Substitutions in an antibody Fv modeled against the repressor CzrA

The target was the HTH-type transcriptional repressor CzrA from Arachnia.

Target sequence: MDGVPAARISDYEPVSALFKALANPVRAAIVHLLSDRERTVGQLVEALGLPQPLVSQHLRVLRGALMVATRRQGQEIWYSVCDQHVAHILGDAMKHTQEGKHDHDH

Starting Fv, numbered sequentially along each chain: VH: QVQLQQSDAELVKPGASVKISCKASGYTDRIYTIHWVKQKPEQGLEWIGYIFPGIGLTKYNEKFKGKATLTADKSSSTAYMQLNSLTSEDSAVYFCKMGIGYYWGQGTTLTVSS VL: DIVMTQSQKFMSTSLGNRVSVTCKASQNVKSNLAWFQQKPGQSPKTLIYSADRRNSGVPDRFTGSGSGTDFTLTINNVQSEDLAEYFCQQYYGYSFTFGGGTKLEIK

All structures and binding effects described here were computed, and none was measured.

1. The first design combined VH T33I with VL Y94V, and the modeled complex suggested much looser binding than for the starting Fv, which served as the template. In the template, VH T33 in CDR-H1 hydrogen-bonded to the backbone of target L48 and G49 and packed against target L48 and L50. VL Y94 in CDR-L3 lay against target P51 and P53. The variant could not be placed reliably on the target. Isoleucine lacks the threonine hydroxyl, and valine offers prolines less surface than an aromatic ring does, so either substitution could have been responsible.

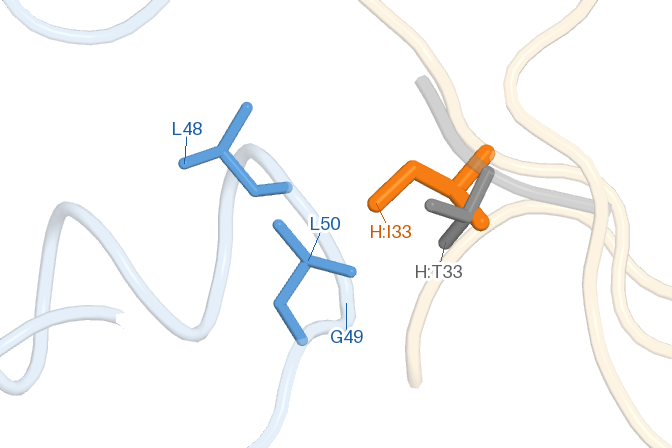
VH T33I near target L48, G49 and L50, with the variant laid onto the template's pose, the old side chain in gray, the new one in orange and target residues in blue. Here and below, any dashes link polar atoms that lie close in one sampled model; a bond that most other predictions lack is treated as absent in the text.

2. Between the template and a design carrying VL Y92W and VL Y94P, the template was predicted to be the better binder by far. VL Y92 had formed a main-chain hydrogen bond with target Q52 and packed against target Q52 and P53, while VL Y94 covered the neighboring prolines. No dependable binding geometry emerged for the variant. A larger ring and a backbone-constraining proline may have distorted CDR-L3, although their effects could not be separated.

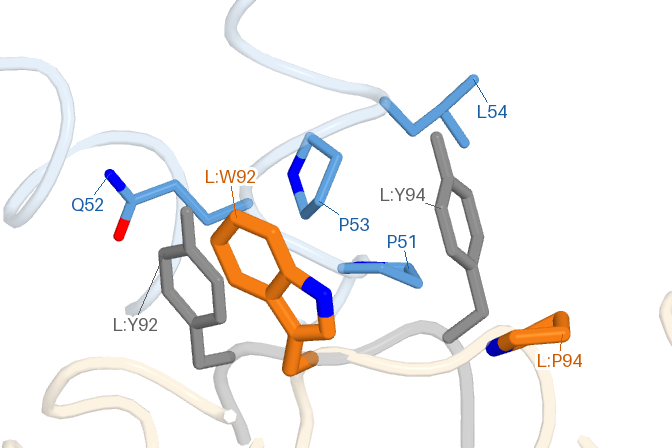
VL Y92W and VL Y94P beside target P51, Q52, P53 and L54.

3. According to the model, VH T33Y with VL Y92R greatly weakened the interface relative to the template, and the variant's position on the target was uncertain. Tyrosine put a bulky ring where the small VH T33 had approached the backbone of target L48 and G49. Arginine put a flexible, charged chain where the VL Y92 ring had rested on target Q52 and P53. Crowding at the first site and poorer packing at the second were both plausible causes.

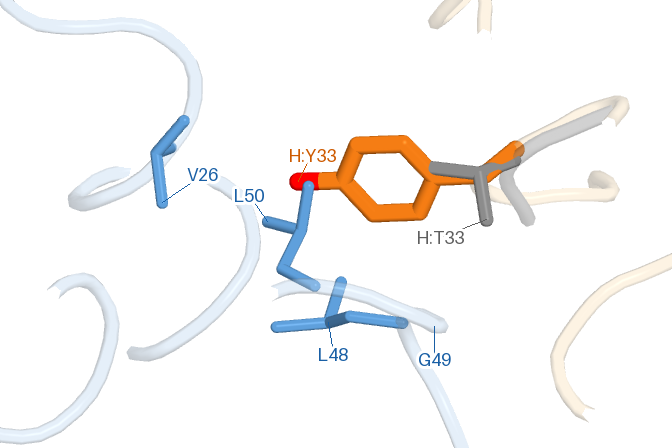
VH T33Y, with the variant laid onto the template's pose, near target V26, L48, G49 and L50.

4. Benchmarked against the template, the design with VL Y92L alone ranked far lower for predicted binding. It yielded no trustworthy complex, so this substitution was sufficient to unsettle the modeled interface. Leucine could in principle have kept the main-chain hydrogen bond to target Q52. The result therefore suggested that the tyrosine side chain mattered, perhaps because its flat ring fitted against target Q52 and P53 better than a branched aliphatic group.

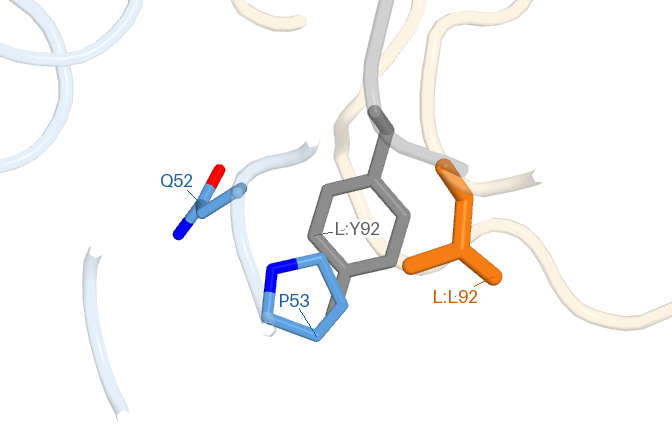
VL Y92L beside target Q52 and P53.

5. For VH T33R with VH I100V, the computed binding was much weaker than the template's, and no convincing pose was found. Arginine was far longer than the threonine that had fitted against target L48 to L50, and valine shortened the CDR-H3 side chain that had packed on target E46. Every replacement of VH T33 had now fared badly, consistent with a need for a small hydrogen-bonding residue there, but each had been accompanied by another substitution.

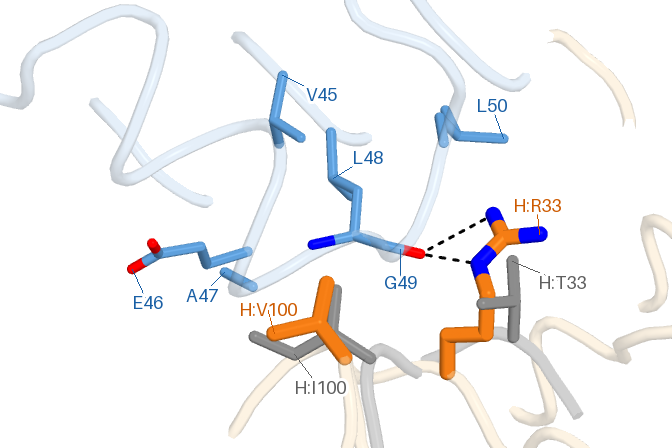
VH T33R and VH I100V with target V45, E46, A47, L48, G49 and L50.

6. With VH R30T in CDR-H1, the modeled complex suggested tighter binding than for the template. Neither the arginine nor the threonine made a persistent contact with the target, so direct contacts did not explain the gain. An indirect effect on the loop carrying VH I31 and VH T33 was possible. This design became the template.

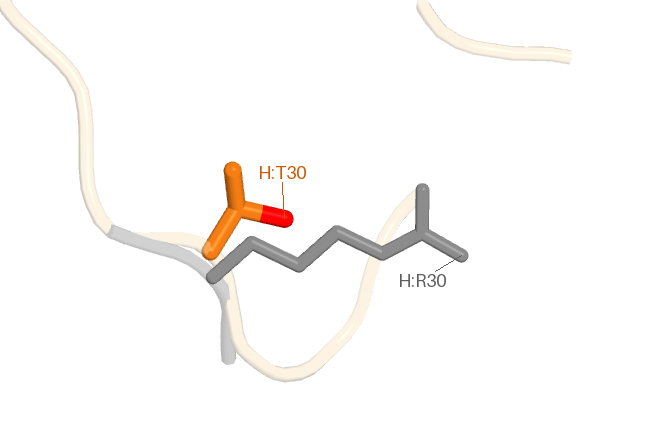
VH R30T, with no target residue close enough to be drawn.

7. When VH Y102R and VL F96Q were introduced together, the variant was predicted to be a better binder than the template. VH Y102 in CDR-H3 had only grazed target E46, and the arginine made no lasting contact, so the model gave no evidence of a salt bridge. VL F96 in CDR-L3 had packed against target G49, L50 and P51, whereas the glutamine merely brushed G49. Elsewhere, VH I100 gained packing on target V45 and VH Y50 lost its contact with target P51. The Fv may have settled slightly differently, but these changes did not clearly account for the improvement. Both substitutions were carried forward.

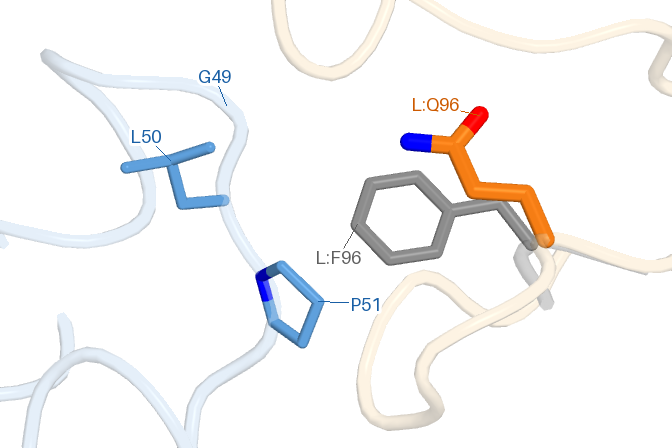
VL F96Q near target G49, L50 and P51.

8. The model indicated that VL S50P with VL Y91F severely weakened the interface compared with the template, leaving no reliable pose. VL S50 in CDR-L2 had hydrogen-bonded to target E46, and VL Y91 in CDR-L3 had packed on target V45. Proline removed the serine hydroxyl and restricted the backbone, while phenylalanine preserved the ring. On chemical grounds the proline was the likelier cause, though this design did not isolate it.

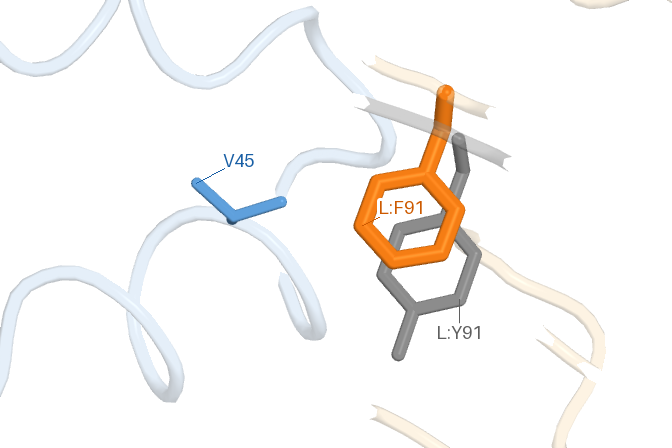
VL Y91F beside target V45.

9. Set against the template, the design with VH I31S and VH Y50N ranked much lower for predicted binding. VH I31 had packed on target A29, H32, L33 and L48, a largely nonpolar helical surface, whereas serine only skimmed target H32, A47 and L48. VH Y50 in CDR-H2 had packed on target L50, and asparagine made just glancing contact with target G49 and L50. VH I100 also lost its packing on target V45. Both substitutions put a smaller, polar side chain against nonpolar surface, and the reduced burial probably explained the result.

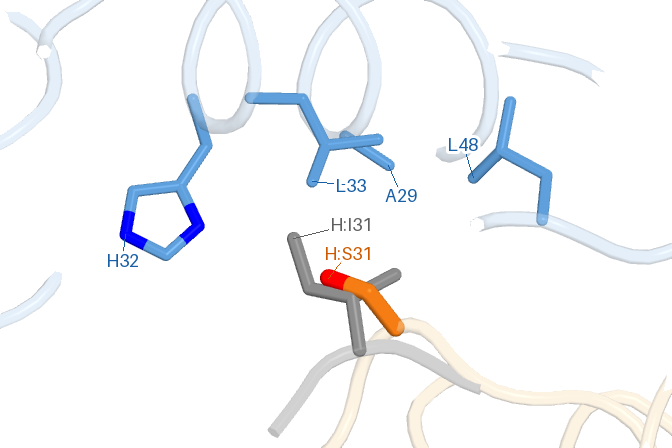
VH I31S with target A29, H32, L33 and L48.

10. For VH G99N with VL D52N, the prediction was improved binding relative to the template. VH G99 in CDR-H3 had scarcely reached target G49. The asparagine hydrogen-bonded to the backbone of target A47 and packed on target L48 and G49. A target helix ends here, and the exposed carbonyls at such an end are natural partners for an amide side chain. VL position 52 in CDR-L2 had no stable target contact before or after. The new contacts pointed to VH N99, although an effect of removing the aspartate's charge could not be excluded. The template took on both substitutions.

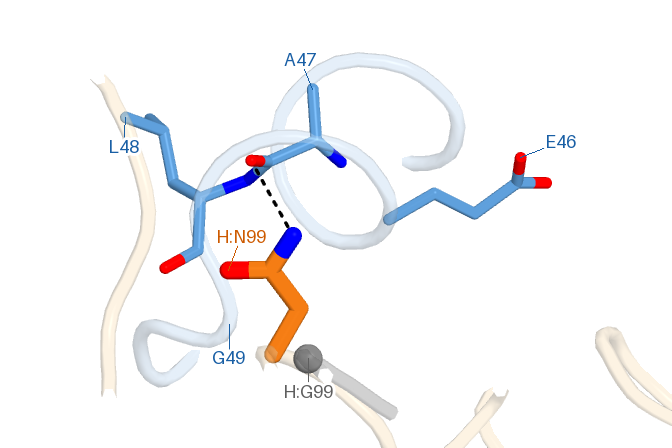
VH G99N with target E46, A47, L48 and G49.

11. For VL Y91F alone, the modeled complex suggested essentially the same binding as for the template. Phenylalanine packed on target V45 as tyrosine had, which implied that the hydroxyl was dispensable. This added to the suspicion that VL S50P had caused the loss in design 8, although the template had changed in between. VL Y91 was retained.

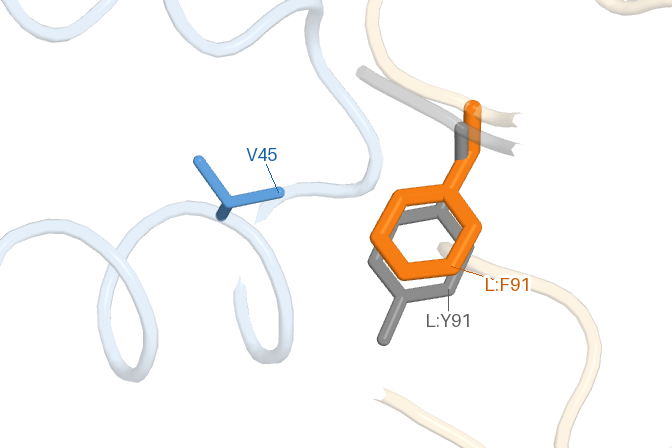
VL Y91F against target V45.

12. Of the template and the VH I100P design, the template was expected to bind better. Isoleucine had packed on target V45 and E46, while proline packed on E46 and G49 and no longer reached V45. The main-chain hydrogen bond between VL Y92 and target Q52 also disappeared. The compact, rigid proline may have shifted the target enough to disturb the VL side of the interface.

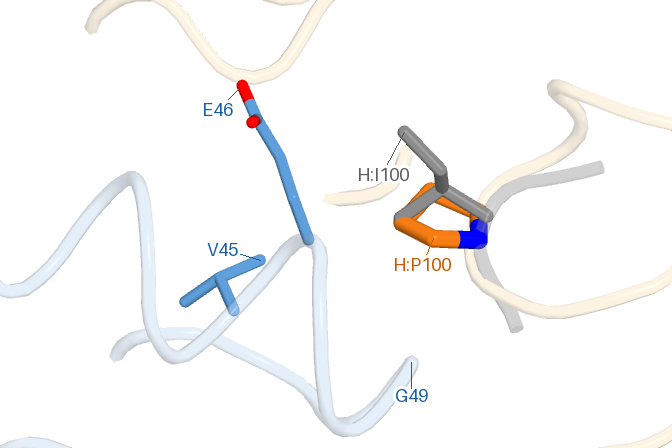
VH I100P with target V45, E46 and G49.

13. In the model, VL N32S in CDR-L1 weakened the interface relative to the template. Serine still hydrogen-bonded to target Q52, as asparagine had. The design also lost a close approach between the like charges of framework residue VH K74 and target K101, which by itself would be expected to help. The contacts thus left the decline unexplained, although the longer amide may have offered better bonding geometry.

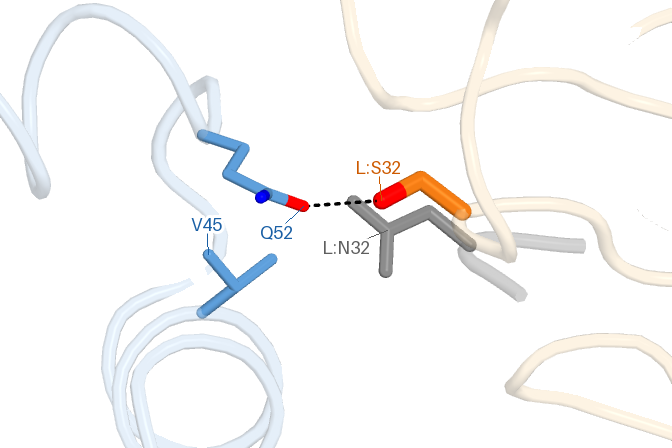
VL N32S near target V45 and Q52.

14. Compared with the template, the design carrying VH I31Y and VL Y91L ranked far lower for predicted binding and had no well-defined pose. Tyrosine may have been too large for the space that VH I31 occupied against target A29, H32 and L33. Leucine removed the aromatic ring that both tyrosine and phenylalanine at VL position 91 had presented to target V45. Either change in shape might have been enough.

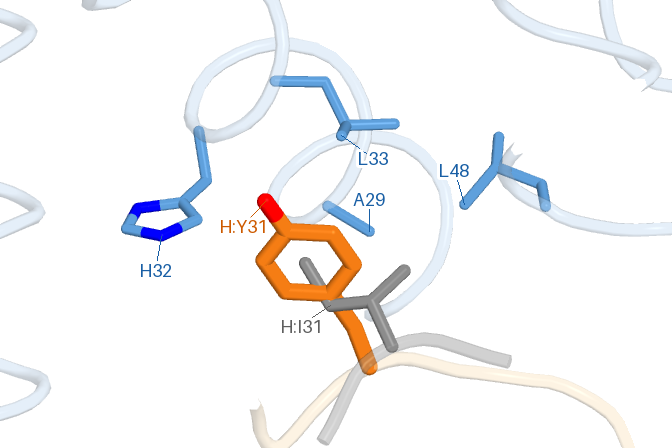
VH I31Y with target A29, H32, L33 and L48.

15. For VH L57F with VL Y92W, computed binding fell far below that of the template. VH L57 in CDR-H2 had lightly touched target V26, and phenylalanine made no consistent contact. Tryptophan kept the main-chain hydrogen bond to target Q52 and the packing on target Q52 and P53. So small a change in contacts did not explain so large a loss. VL Y92W had also appeared in design 2, but it was never examined alone.

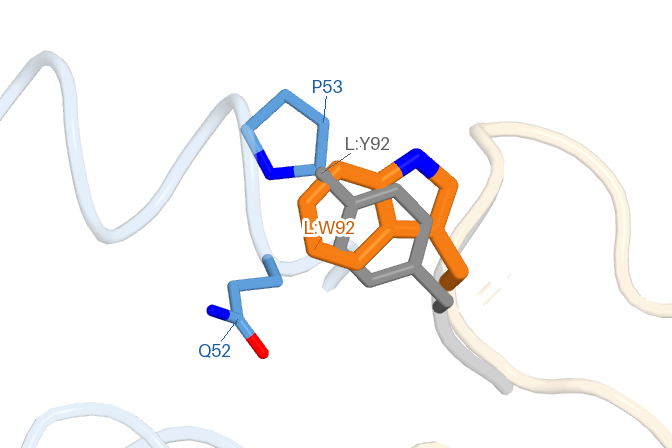
VL Y92W beside target Q52 and P53.

16. With VH Y50N and VH I100L, the modeled complex suggested much looser binding than for the template. As in design 9, asparagine gave up the tyrosine's packing on target L50 for faint contact with target G49 and L50. Leucine preserved the packing on target V45 and E46, and VH N99 gained a hydrogen bond to the backbone of target E46. However, VL Y92 lost both its hydrogen bond and its packing with target Q52. The recurrence of VH Y50N in a poor design implicated that substitution, but the same VL Y92 bond had been lost with VH I100P, so leucine may also have contributed.

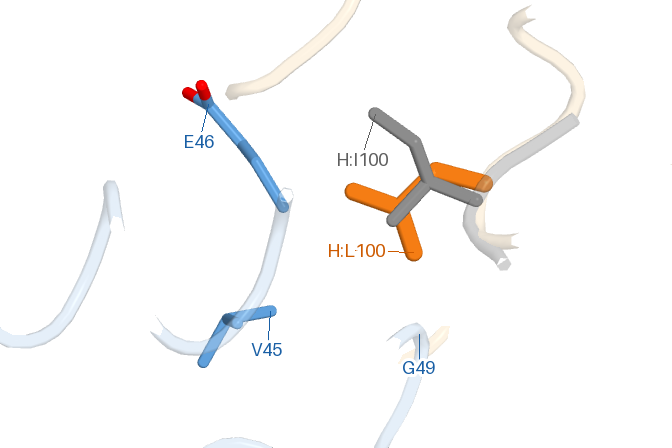
VH I100L with target V45, E46 and G49.

17. Between the template and a design with VH I55V and VL Y49D, the predicted better binder was the template. Valine in CDR-H2 still packed on target P25, as isoleucine had. Framework residue VL Y49 had packed on target E46, and aspartate instead brought a negative charge close to that glutamate. VH I100 also lost contact with target V45. Repulsion and lost packing around target E46 were the most likely explanation, though the valine could not be ruled out.

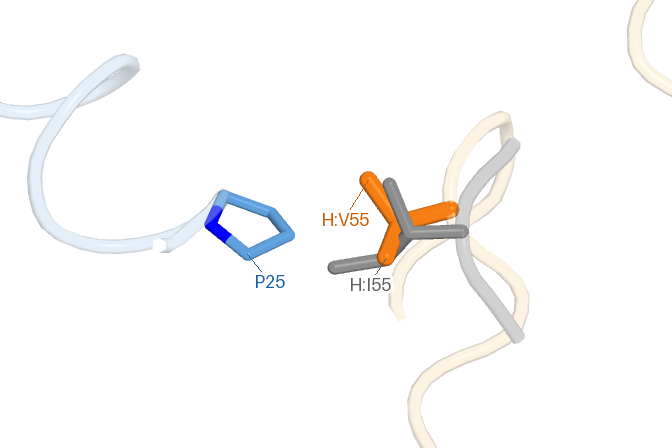
VH I55V beside target P25.

The best design overall was design 10, which carried VH R30T, G99N and Y102R together with VL D52N and F96Q. It was predicted to bind far better than the starting Fv, and its interface was modeled with confidence.

Final Fv: VH: QVQLQQSDAELVKPGASVKISCKASGYTDTIYTIHWVKQKPEQGLEWIGYIFPGIGLTKYNEKFKGKATLTADKSSSTAYMQLNSLTSEDSAVYFCKMNIGRYWGQGTTLTVSS VL: DIVMTQSQKFMSTSLGNRVSVTCKASQNVKSNLAWFQQKPGQSPKTLIYSANRRNSGVPDRFTGSGSGTDFTLTINNVQSEDLAEYFCQQYYGYSQTFGGGTKLEIK

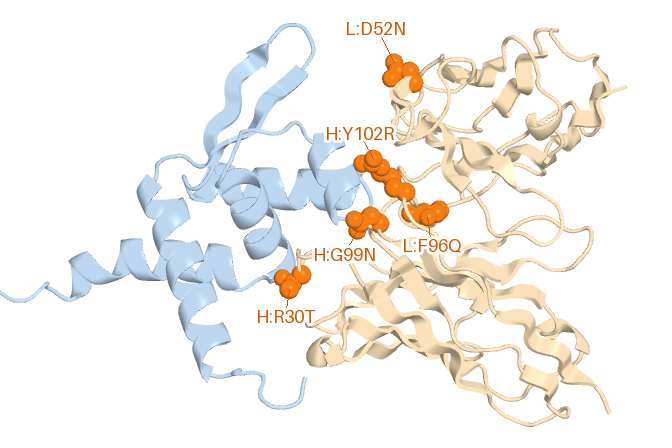
The whole final complex, with the target in pale blue, the Fv in pale orange and side chains that differ from the start as orange spheres.

Overall, the predictions favored a binder that gripped the helix end and turn running from target V45 to P53. Polar side chains met the exposed backbone there, with VH N99 bonding to target A47, VH T33 to target L48 and the unvaried VH H35 to target G49. Hydrophobic packing surrounded these bonds. The favored residues were isoleucine at VH 31 against target A29, H32 and L33, tyrosine at VH 50 against target L50, and isoleucine at VH 100 against target V45 and E46. VH F52 added packing on target A29 and L48, and VH I55 on target P25.

On the VL side, the predictions favored tyrosine at position 92 and asparagine at position 32 for target Q52, and either tyrosine or phenylalanine at position 91 for target V45. VL Y49 and VL S50 supplied packing and a hydrogen bond to target E46, and VL Y94 covered target P51. The changes to avoid were leucine at VL 92, serine at VL 32 and proline at VH 100, each of which lowered predicted binding alone. Paired substitutions argued less directly against bulk at VH 33, small polar residues at VH 31 and VH 50, proline at VL 50 or VL 94, and negative charge beside target E46.